# Fitting a minibinder to a nucleotidyltransferase domain

This site asks a binder to cover leucines and aromatic rings while also satisfying charged side chains and backbone groups that would otherwise bond to water. It belongs to a nucleotidyltransferase domain-containing protein from Bacteroidota, and the binder is a helical miniprotein of 92 residues. All structures and binding effects here come from computation, and none is measured.

Target sequence: MKSPITMDSILQTLHNSLPALKSKYPLQTLGVYGSYSRGEETTNSDLDIVYETLPNTYLTLHNFLSLQQDLNQITQLKIDLVNKKYMNDVVWLTAQKDVVYV

Starting binder: SEEFLEDLKKKLPVSGVAGQLLSVADFAIVVLKKSKKGEGTKKELLNKLKDLMEDLDEIESYFKKNGQDQYLKYVDQTKDFVKEVEKEVKNN

Co-folded model of the target and the binder:
Amino acid sequence: MKSPITMDSILQTLHNSLPALKSKYPLQTLGVYGSYSRGEETTNSDLDIVYETLPNTYLTLHNFLSLQQDLNQITQLKIDLVNKKYMNDVVWLTAQKDVVYV
Amino acid sequence: SEEFLEDLKKKLPVSGVAGQLLSVADFAIVVLKKSKKGEGTKKELLNKLKDLMEDLDEIESYFKKNGQDQYLKYVDQTKDFVKEVEKEVKNN
């Protein structure tokens, strides 16, 4: 049976996975923004995810790609992953209105 | 040093693998700040910078493999930046 992927189901799935993700990656926060958080998603929409790392840490390329793949497998959606720290001010002002933290 | 990161932010997409150059530059700045504060040993800080150079080599390979040669210039600039930080850590 095919069910539409809803924002509520995405948030619940991410919430249930968050302890495992935090044990594997140095994540402070994880949030959903963009079309899914606004209810404007289409069948081909990426799931926009913003993260923050713990202080004095960063994700290597390997860890970044691994996190992206883990989130893809958890949600069954194509992931667009961004570090909150590097959003320019204009993009962040728009995105922060939409962000739903996990 | 923070000017380099801010300039890079203007030129790169913040998502995807191109955004990883920003992460490397930022962490190099973290290491430099620790060095200036006397936090951590010189050897530990230099090892972190060596790890960043290795990560940059992997990012470079990723761009070449994926036909993203437009970002190779910024890999080179970021390598130069990390080398300048390494020099300052050695001299502190």
């Amino acid at each position: 049976m095919k069910s539409p992927i809803t924002m509520d189901s995405i948030l619940q799935t991410l919430h249930n996975s968050l302890p495992a993700l935090k044990s594997k990656y140095p994540l402070q926060t994880l949030g959903v923004y963009g079309s899914y958080s606004r209810g404007e998603e289409t069948t081909n929409s990426d799931l926009d995810i913003v993260y923050e790392t713990l202080p004095n840490t960063y994700l290597t390329l390997h860890n970044f790609l691994s996190l992206q793949q883990d989130l893809n497998q958890i949600t069954q959606l194509k992931i667009d992953l961004v570090n909150k720290k590097y959003m320019n001010d204009v993009v962040w002002l728009t995105a922060q209105k939409d962000v739903v933290y996990v | 040093s923070e000017e380099f990161l801010e300039d890079l932010k203007k030129k790169l997409p913040v998502s995807g693998v191109a955004g990883q150059l920003l992460s490397v530059a930022d962490f190099a700045i973290v290491v430099l700040k620790k060095s200036k504060k006397g936090e951590g040993t010189k050897k530990e800080l230099l090892n972190k910078l060596k790890d960043l150079m290795e990560d940059l080599d992997e990012i470079e390979s990723y761009f070449k493999k994926n036909g993203q040669d437009q970002y190779l210039k910024y890999v080179d600039q970021t390598k130069d930046f990390v080398k300048e930080v390494e020099k300052e850590v050695k001299n502190n």

In the starting model, binder helices 2 and 3 lie against the target's Y58 loop and the following helix, which carries L61, F64 and L65. A binder loop runs along the target strand from D80 to V82, and binder helices 1 and 2 meet target Y86. Every swap is in the binder, and each variant is built on and compared with the current lead, the best design so far.

## The target's tyrosines and the binder's loop

With D26W and L52W together, the predicted affinity of the binder for the target falls sharply. In helix 2, binder D26 forms a salt bridge with target K85 and a hydrogen bond with target Y86; tryptophan touches both but makes neither bond. In helix 3, W52 keeps the leucine's contact with target Y58 and adds a hydrogen bond to it. The lost polar pairing is a plausible cause, though neither swap is tested alone.

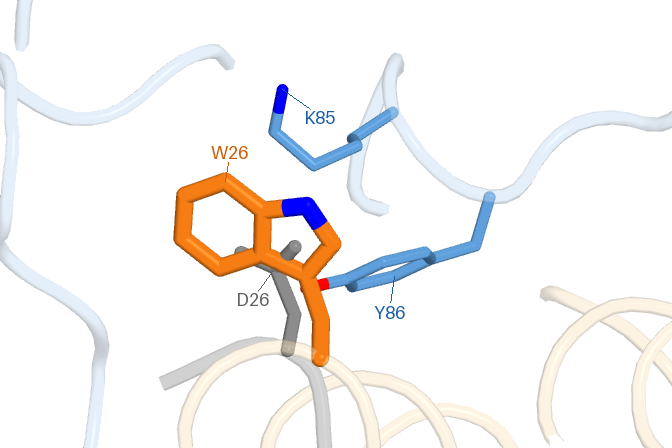
D26W beside target K85 and Y86, with the old side chain gray, the new one orange and the target's residues blue. Only one of the repeated predictions is pictured each time, with dashes for its possible hydrogen bonds; the text counts only contacts that most of the models share.

From what the model says, L52P combined with E58D likely diminishes binding. Binder P52 still touches target Y58. Also in helix 3, binder E58 only grazes target L61, whereas D58 hydrogen-bonds to target H62, and binder Y62 gains contact with target L61. These gains do not explain the decline, but proline lacks the amide hydrogen a helix needs and may disturb helix 3.

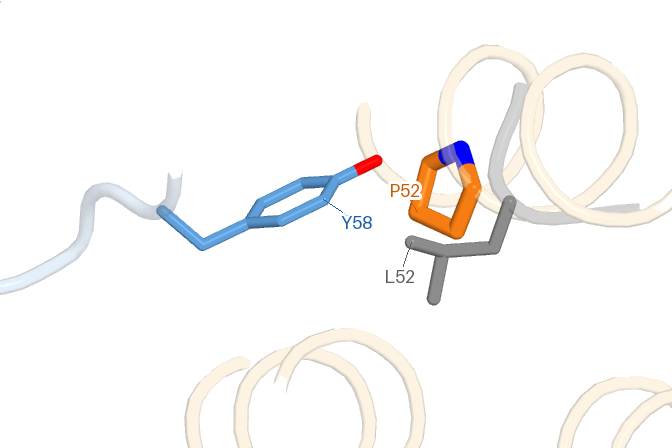
L52P shown with target Y58.

The V14A variant is predicted to engage the target more strongly than the current lead does. Binder V14, in the loop, rests against target V82 and Y86, while alanine keeps only the Y86 contact. Since less contact fares better, a small side chain may let the loop settle more comfortably along the target strand. V14A is carried forward.

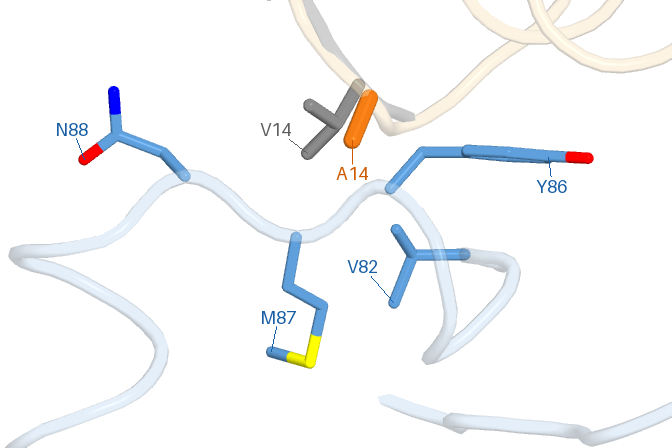
V14A among target V82, Y86, M87 and N88.

## Target L61 and the edges of the site

Introducing V17W decreases the binder's computed affinity. Binder V17, early in helix 2, sits against target L61, but tryptophan only brushes L61 and F64. Binder Q20 and Y62 pick up contact with that leucine without making up the difference. The indole seems too large to take over the valine's close fit.

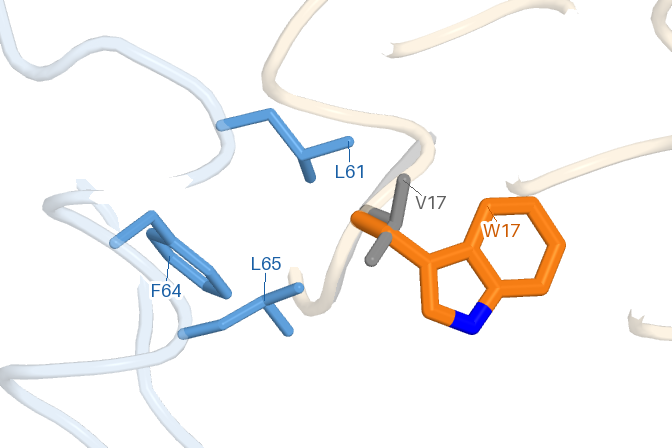
V17W near target L61, F64 and L65.

The binder with K9R is expected to bind about as avidly as the current lead. Binder K9, in helix 1, lies against target Y86. Arginine instead hydrogen-bonds to the backbone of target M87 and forms a salt bridge with target D89. The new bonds may only repay the lost contact and the cost of shedding water. The lead keeps lysine.

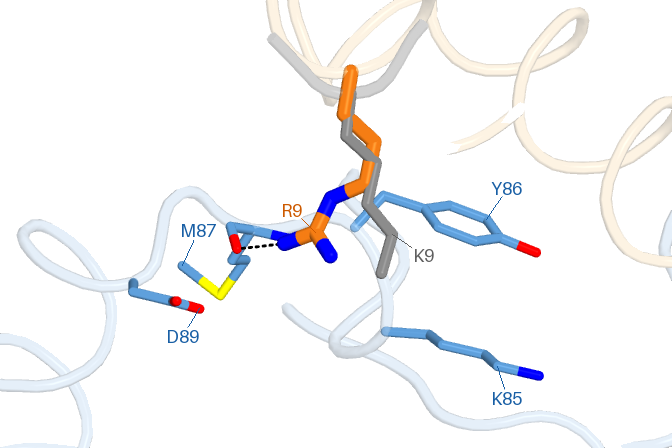
K9R with target K85, Y86, M87 and D89.

With I59F, predicted affinity stays about where it was. Isoleucine and phenylalanine at this helix 3 position both contact target L61. Elsewhere, binder Q20 gains a hydrogen bond to target Y51, binder S23 and D55 engage target Y58, and binder A14 loses target Y86. The interface appears to accommodate the ring without net benefit, and the swap is not kept.

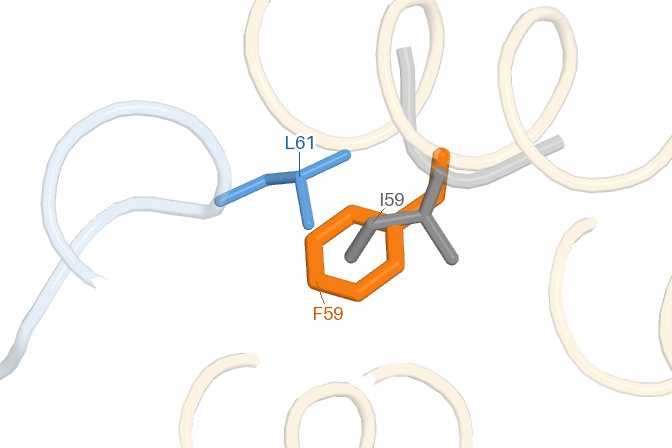
I59F next to target L61.

According to the model, V30A likely has little effect on binding. Binder V30, in helix 2, makes only glancing contact with target N56 in the current lead, and alanine has no steady partner. The position seems too peripheral for this trimming to matter, and valine stays.

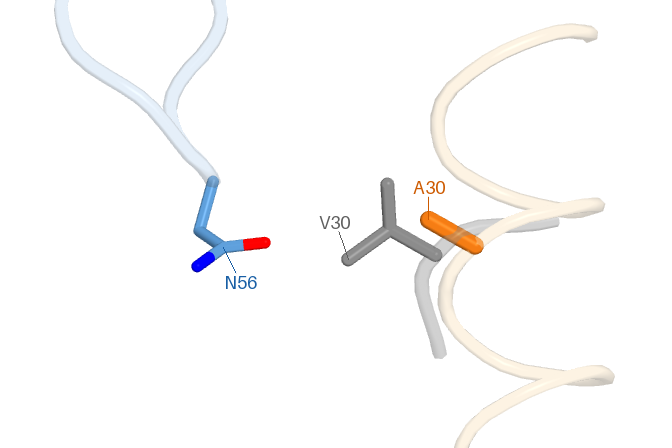
V30A shown with target N56.

## The faces of binder helices 2 and 3

The variant carrying S23M and F27Q is predicted to engage the target more strongly than the current lead does. In helix 2, binder S23 scarcely reaches target Y58, N83 and Y86, whereas methionine lies against both tyrosines. Binder Q27 keeps the phenylalanine's contact with target Y58, and binder D26 loses its nonpolar contact with target K85 but retains the salt bridge. A long, flexible, nonpolar chain plausibly suits the space between the rings, although this variant cannot divide the credit. Both swaps are carried forward.

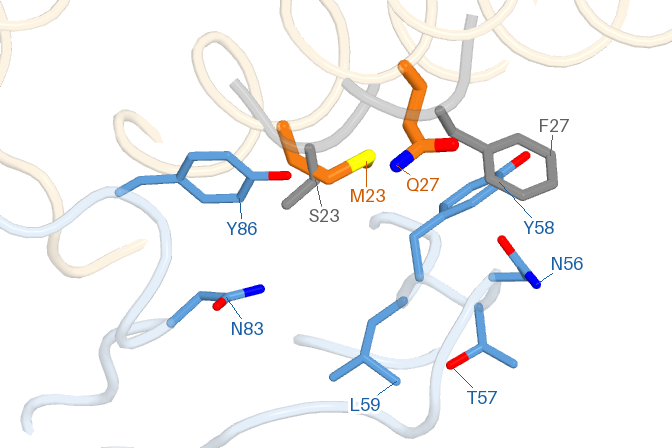
S23M and F27Q with target N56, T57, Y58, L59, N83 and Y86.

Introducing I59W greatly decreases the computed affinity. Like isoleucine, binder W59 contacts target L61, and binder Y62 now touches that leucine too, so the contacts alone do not explain the drop. Given that phenylalanine is tolerated in the earlier lead, the larger indole may exceed the room available.

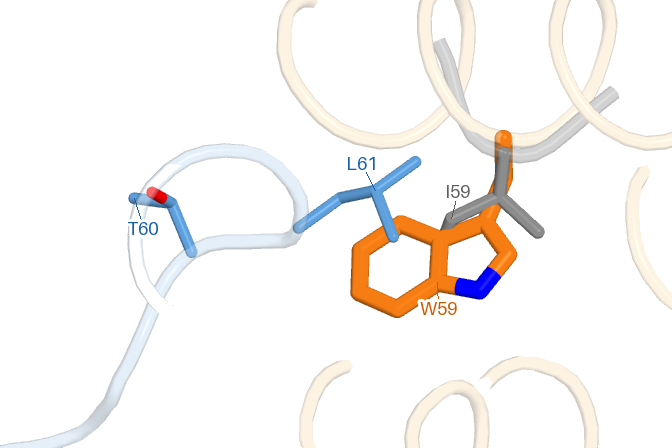
I59W beside target T60 and L61.

The binder with E58D alone should, by prediction, bind about as avidly as the current lead. Binder E58 is at the fringe of target L61, while the shorter aspartate touches target H62 and hydrogen-bonds to it. That bond brings no evident gain, and the swap is not kept. The result also points to proline as the likelier problem in the L52P and E58D pair, although the lead has since changed.

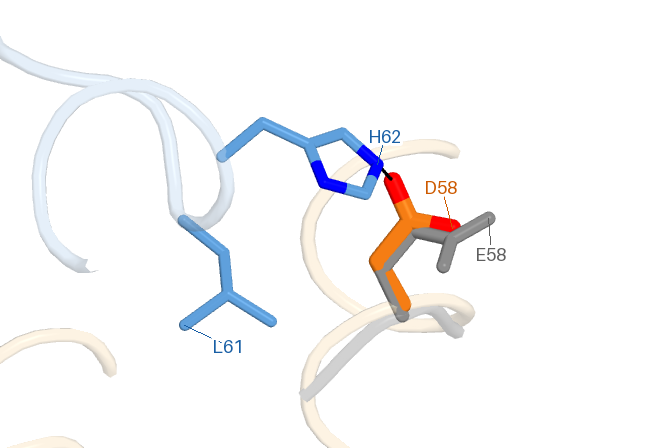
E58D near target L61 and H62.

## Around target V82 and Y86

With A14I, the predicted affinity falls. Binder A14 now only skims target V82, Y86 and M87, whereas isoleucine presses against target V82, M87 and V91. Those nonpolar contacts look attractive, but as with the original valine, a branched side chain may keep the loop from its preferred position.

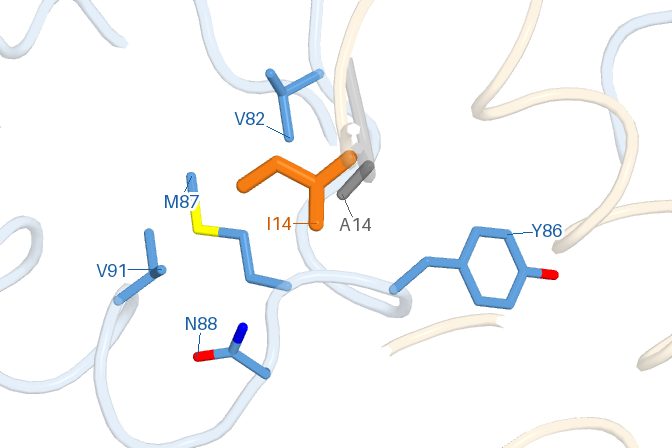
A14I among target V82, Y86, M87, N88 and V91.

The model suggests that A14R likely diminishes binding. In place of alanine's light contacts, arginine hydrogen-bonds to the backbone of target Y86 and lies along target Y86, M87 and N88. Binder D55 also gains contact with target L61. Valine, isoleucine and arginine all trail alanine despite touching more, which suggests that size is the main constraint here.

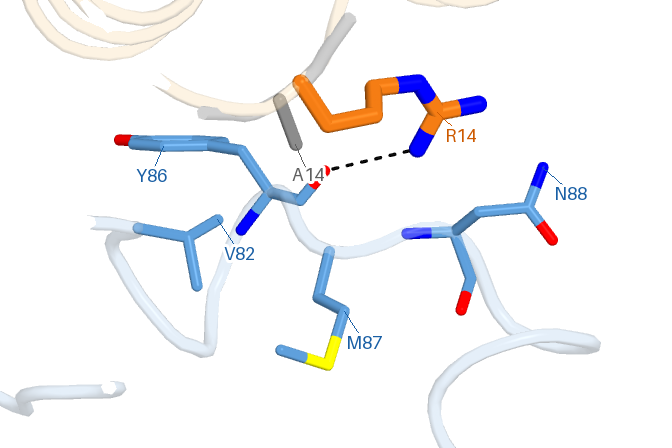
A14R with target V82, Y86, M87 and N88.

The variant with L22V and M23V is predicted to engage the target less strongly than the current lead does. Both helix 2 positions keep their partners, target Y86 for V22 and target Y58 and Y86 for V23, but binder K9 loses its contact with Y86. Valine is shorter and less favorable in a helix than either residue it replaces, so looser packing or a less stable helix could be responsible. The two swaps cannot be separated here.

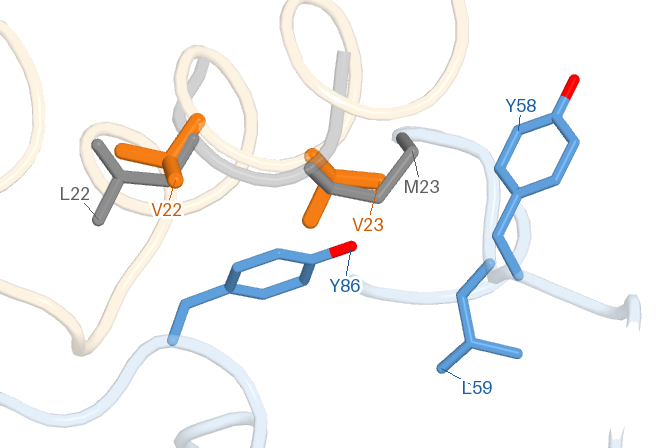
L22V and M23V beside target Y58, L59 and Y86.

## From the target's Y58 loop to its strand

Introducing Q20Y sharply decreases the computed affinity. Binder Q20, in helix 2, hydrogen-bonds to the backbone of target L59 and rests on target F64. Tyrosine bonds to the backbone of target L59 and L61 and touches both, along with T60 and F64, while binder K48 gains a hydrogen bond to target Y58. However, binder D55 loses target T60 and its bond to the L61 backbone, and binder S15 loses target V82. The ring appears to win its contacts by displacing other parts of the interface.

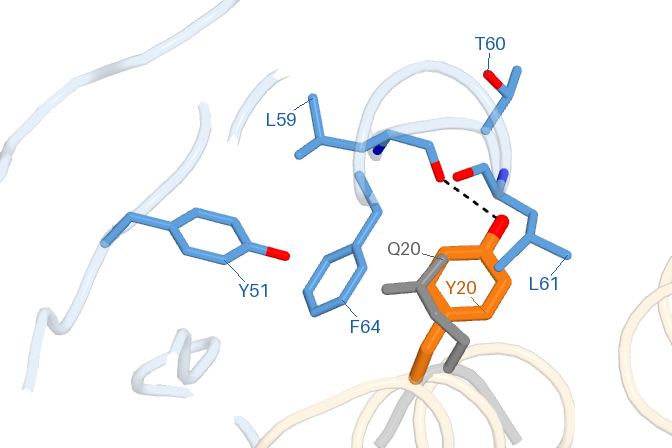
Q20Y with target Y51, L59, T60, L61 and F64.

The binder with Q27H is expected to bind about as avidly as the current lead. Histidine lies against target Y58 as glutamine does, and as the starting phenylalanine does. An aromatic ring seems to offer no advantage at this helix 2 position, so glutamine stays.

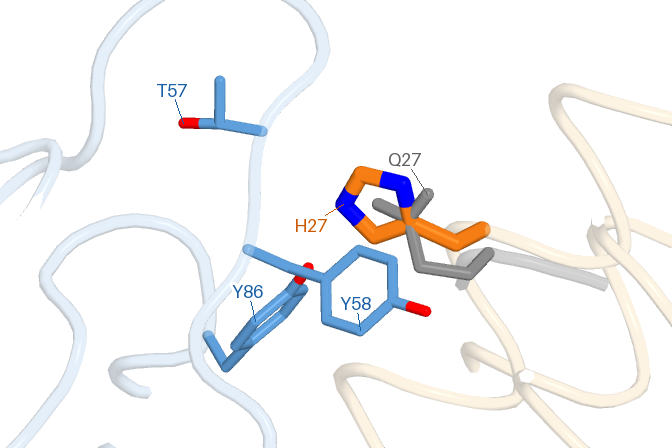
Q27H near target T57, Y58 and Y86.

With D55L, predicted affinity is roughly unchanged. Binder D55, in helix 3, touches target T60 and hydrogen-bonds to the backbone of target L61. Leucine gives up both for nonpolar contact with L61, which binder I59 no longer touches. Covering the leucine, with no charge to bury, may offset those losses. The lead keeps aspartate.

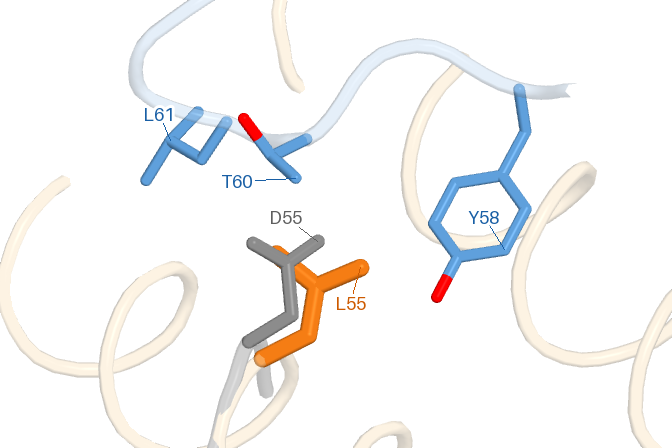
D55L beside target Y58, T60 and L61.

By the model's account, M23A likely diminishes binding. Binder M23 spans target Y58 and Y86, but alanine keeps only Y86. Alanine suits a helix well, so lost packing is the likelier cause. This single swap supports a contribution from methionine to the earlier S23M and F27Q gain, without showing what F27Q adds.

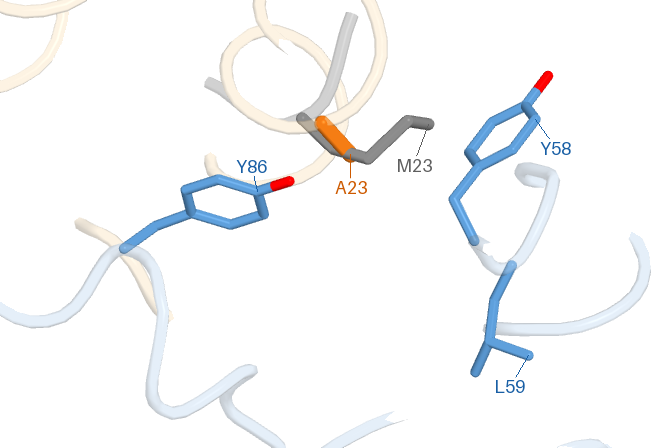
M23A with target Y58, L59 and Y86.

The variant with S15N and G16S is predicted to engage the target less strongly than the current lead does. In the loop, binder N15 keeps the serine's hydrogen bond to target D80 and its contact with V82, and also lies against D80. Binder S16 keeps the glycine's backbone-to-backbone hydrogen bond with target L81. No lost contact accounts for the decline. The loop may need glycine's conformational freedom, or asparagine may crowd it.

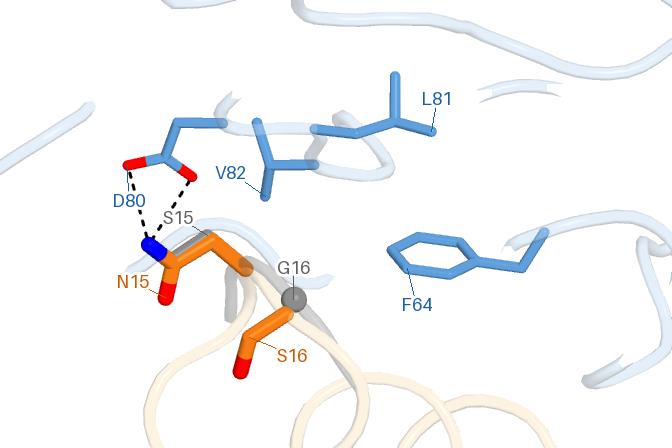
S15N and G16S near target F64, D80, L81 and V82.

## The whole interface

The best design overall carries V14A, S23M and F27Q. It is predicted to bind far better than the starting binder, and its interface is modelled with confidence.

Final binder: SEEFLEDLKKKLPASGVAGQLLMVADQAIVVLKKSKKGEGTKKELLNKLKDLMEDLDEIESYFKKNGQDQYLKYVDQTKDFVKEVEKEVKNN

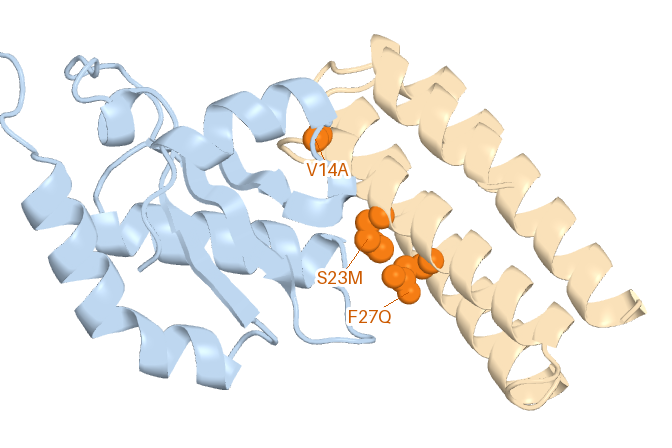
The final complex, with the target pale blue, the binder pale orange and the side chains that differ from the start as orange spheres.

The predictions favor a binder that covers the target's two tyrosines with a long, flexible, nonpolar side chain, here M23 between target Y58 and Y86, supported by binder L22 and K9 against Y86. Around target L61 they favor moderate nonpolar residues, V17 and I59, with phenylalanine tolerated at 59. Binder Y62 covers target L65 but is never varied.

For the polar groups, the favored design uses Q20 to bond to the target L59 backbone and D26 to pair with target K85 and Y86. Along the target strand, it has a loop of small residues: A14, then S15 bonding to target D80 and G16 to the backbone of target L81. The evidence for D26, L22, S15 and G16 comes only from paired swaps. Binder positions 9, 27, 30, 55 and 58 each accept the alternative tried with little predicted change.

The predictions argue against tryptophan at binder positions 17 and 59, tyrosine at 20, larger residues at 14, alanine at 23 and probably proline within helix 3. At this site they favor side chains sized to the available space over those that simply add contacts.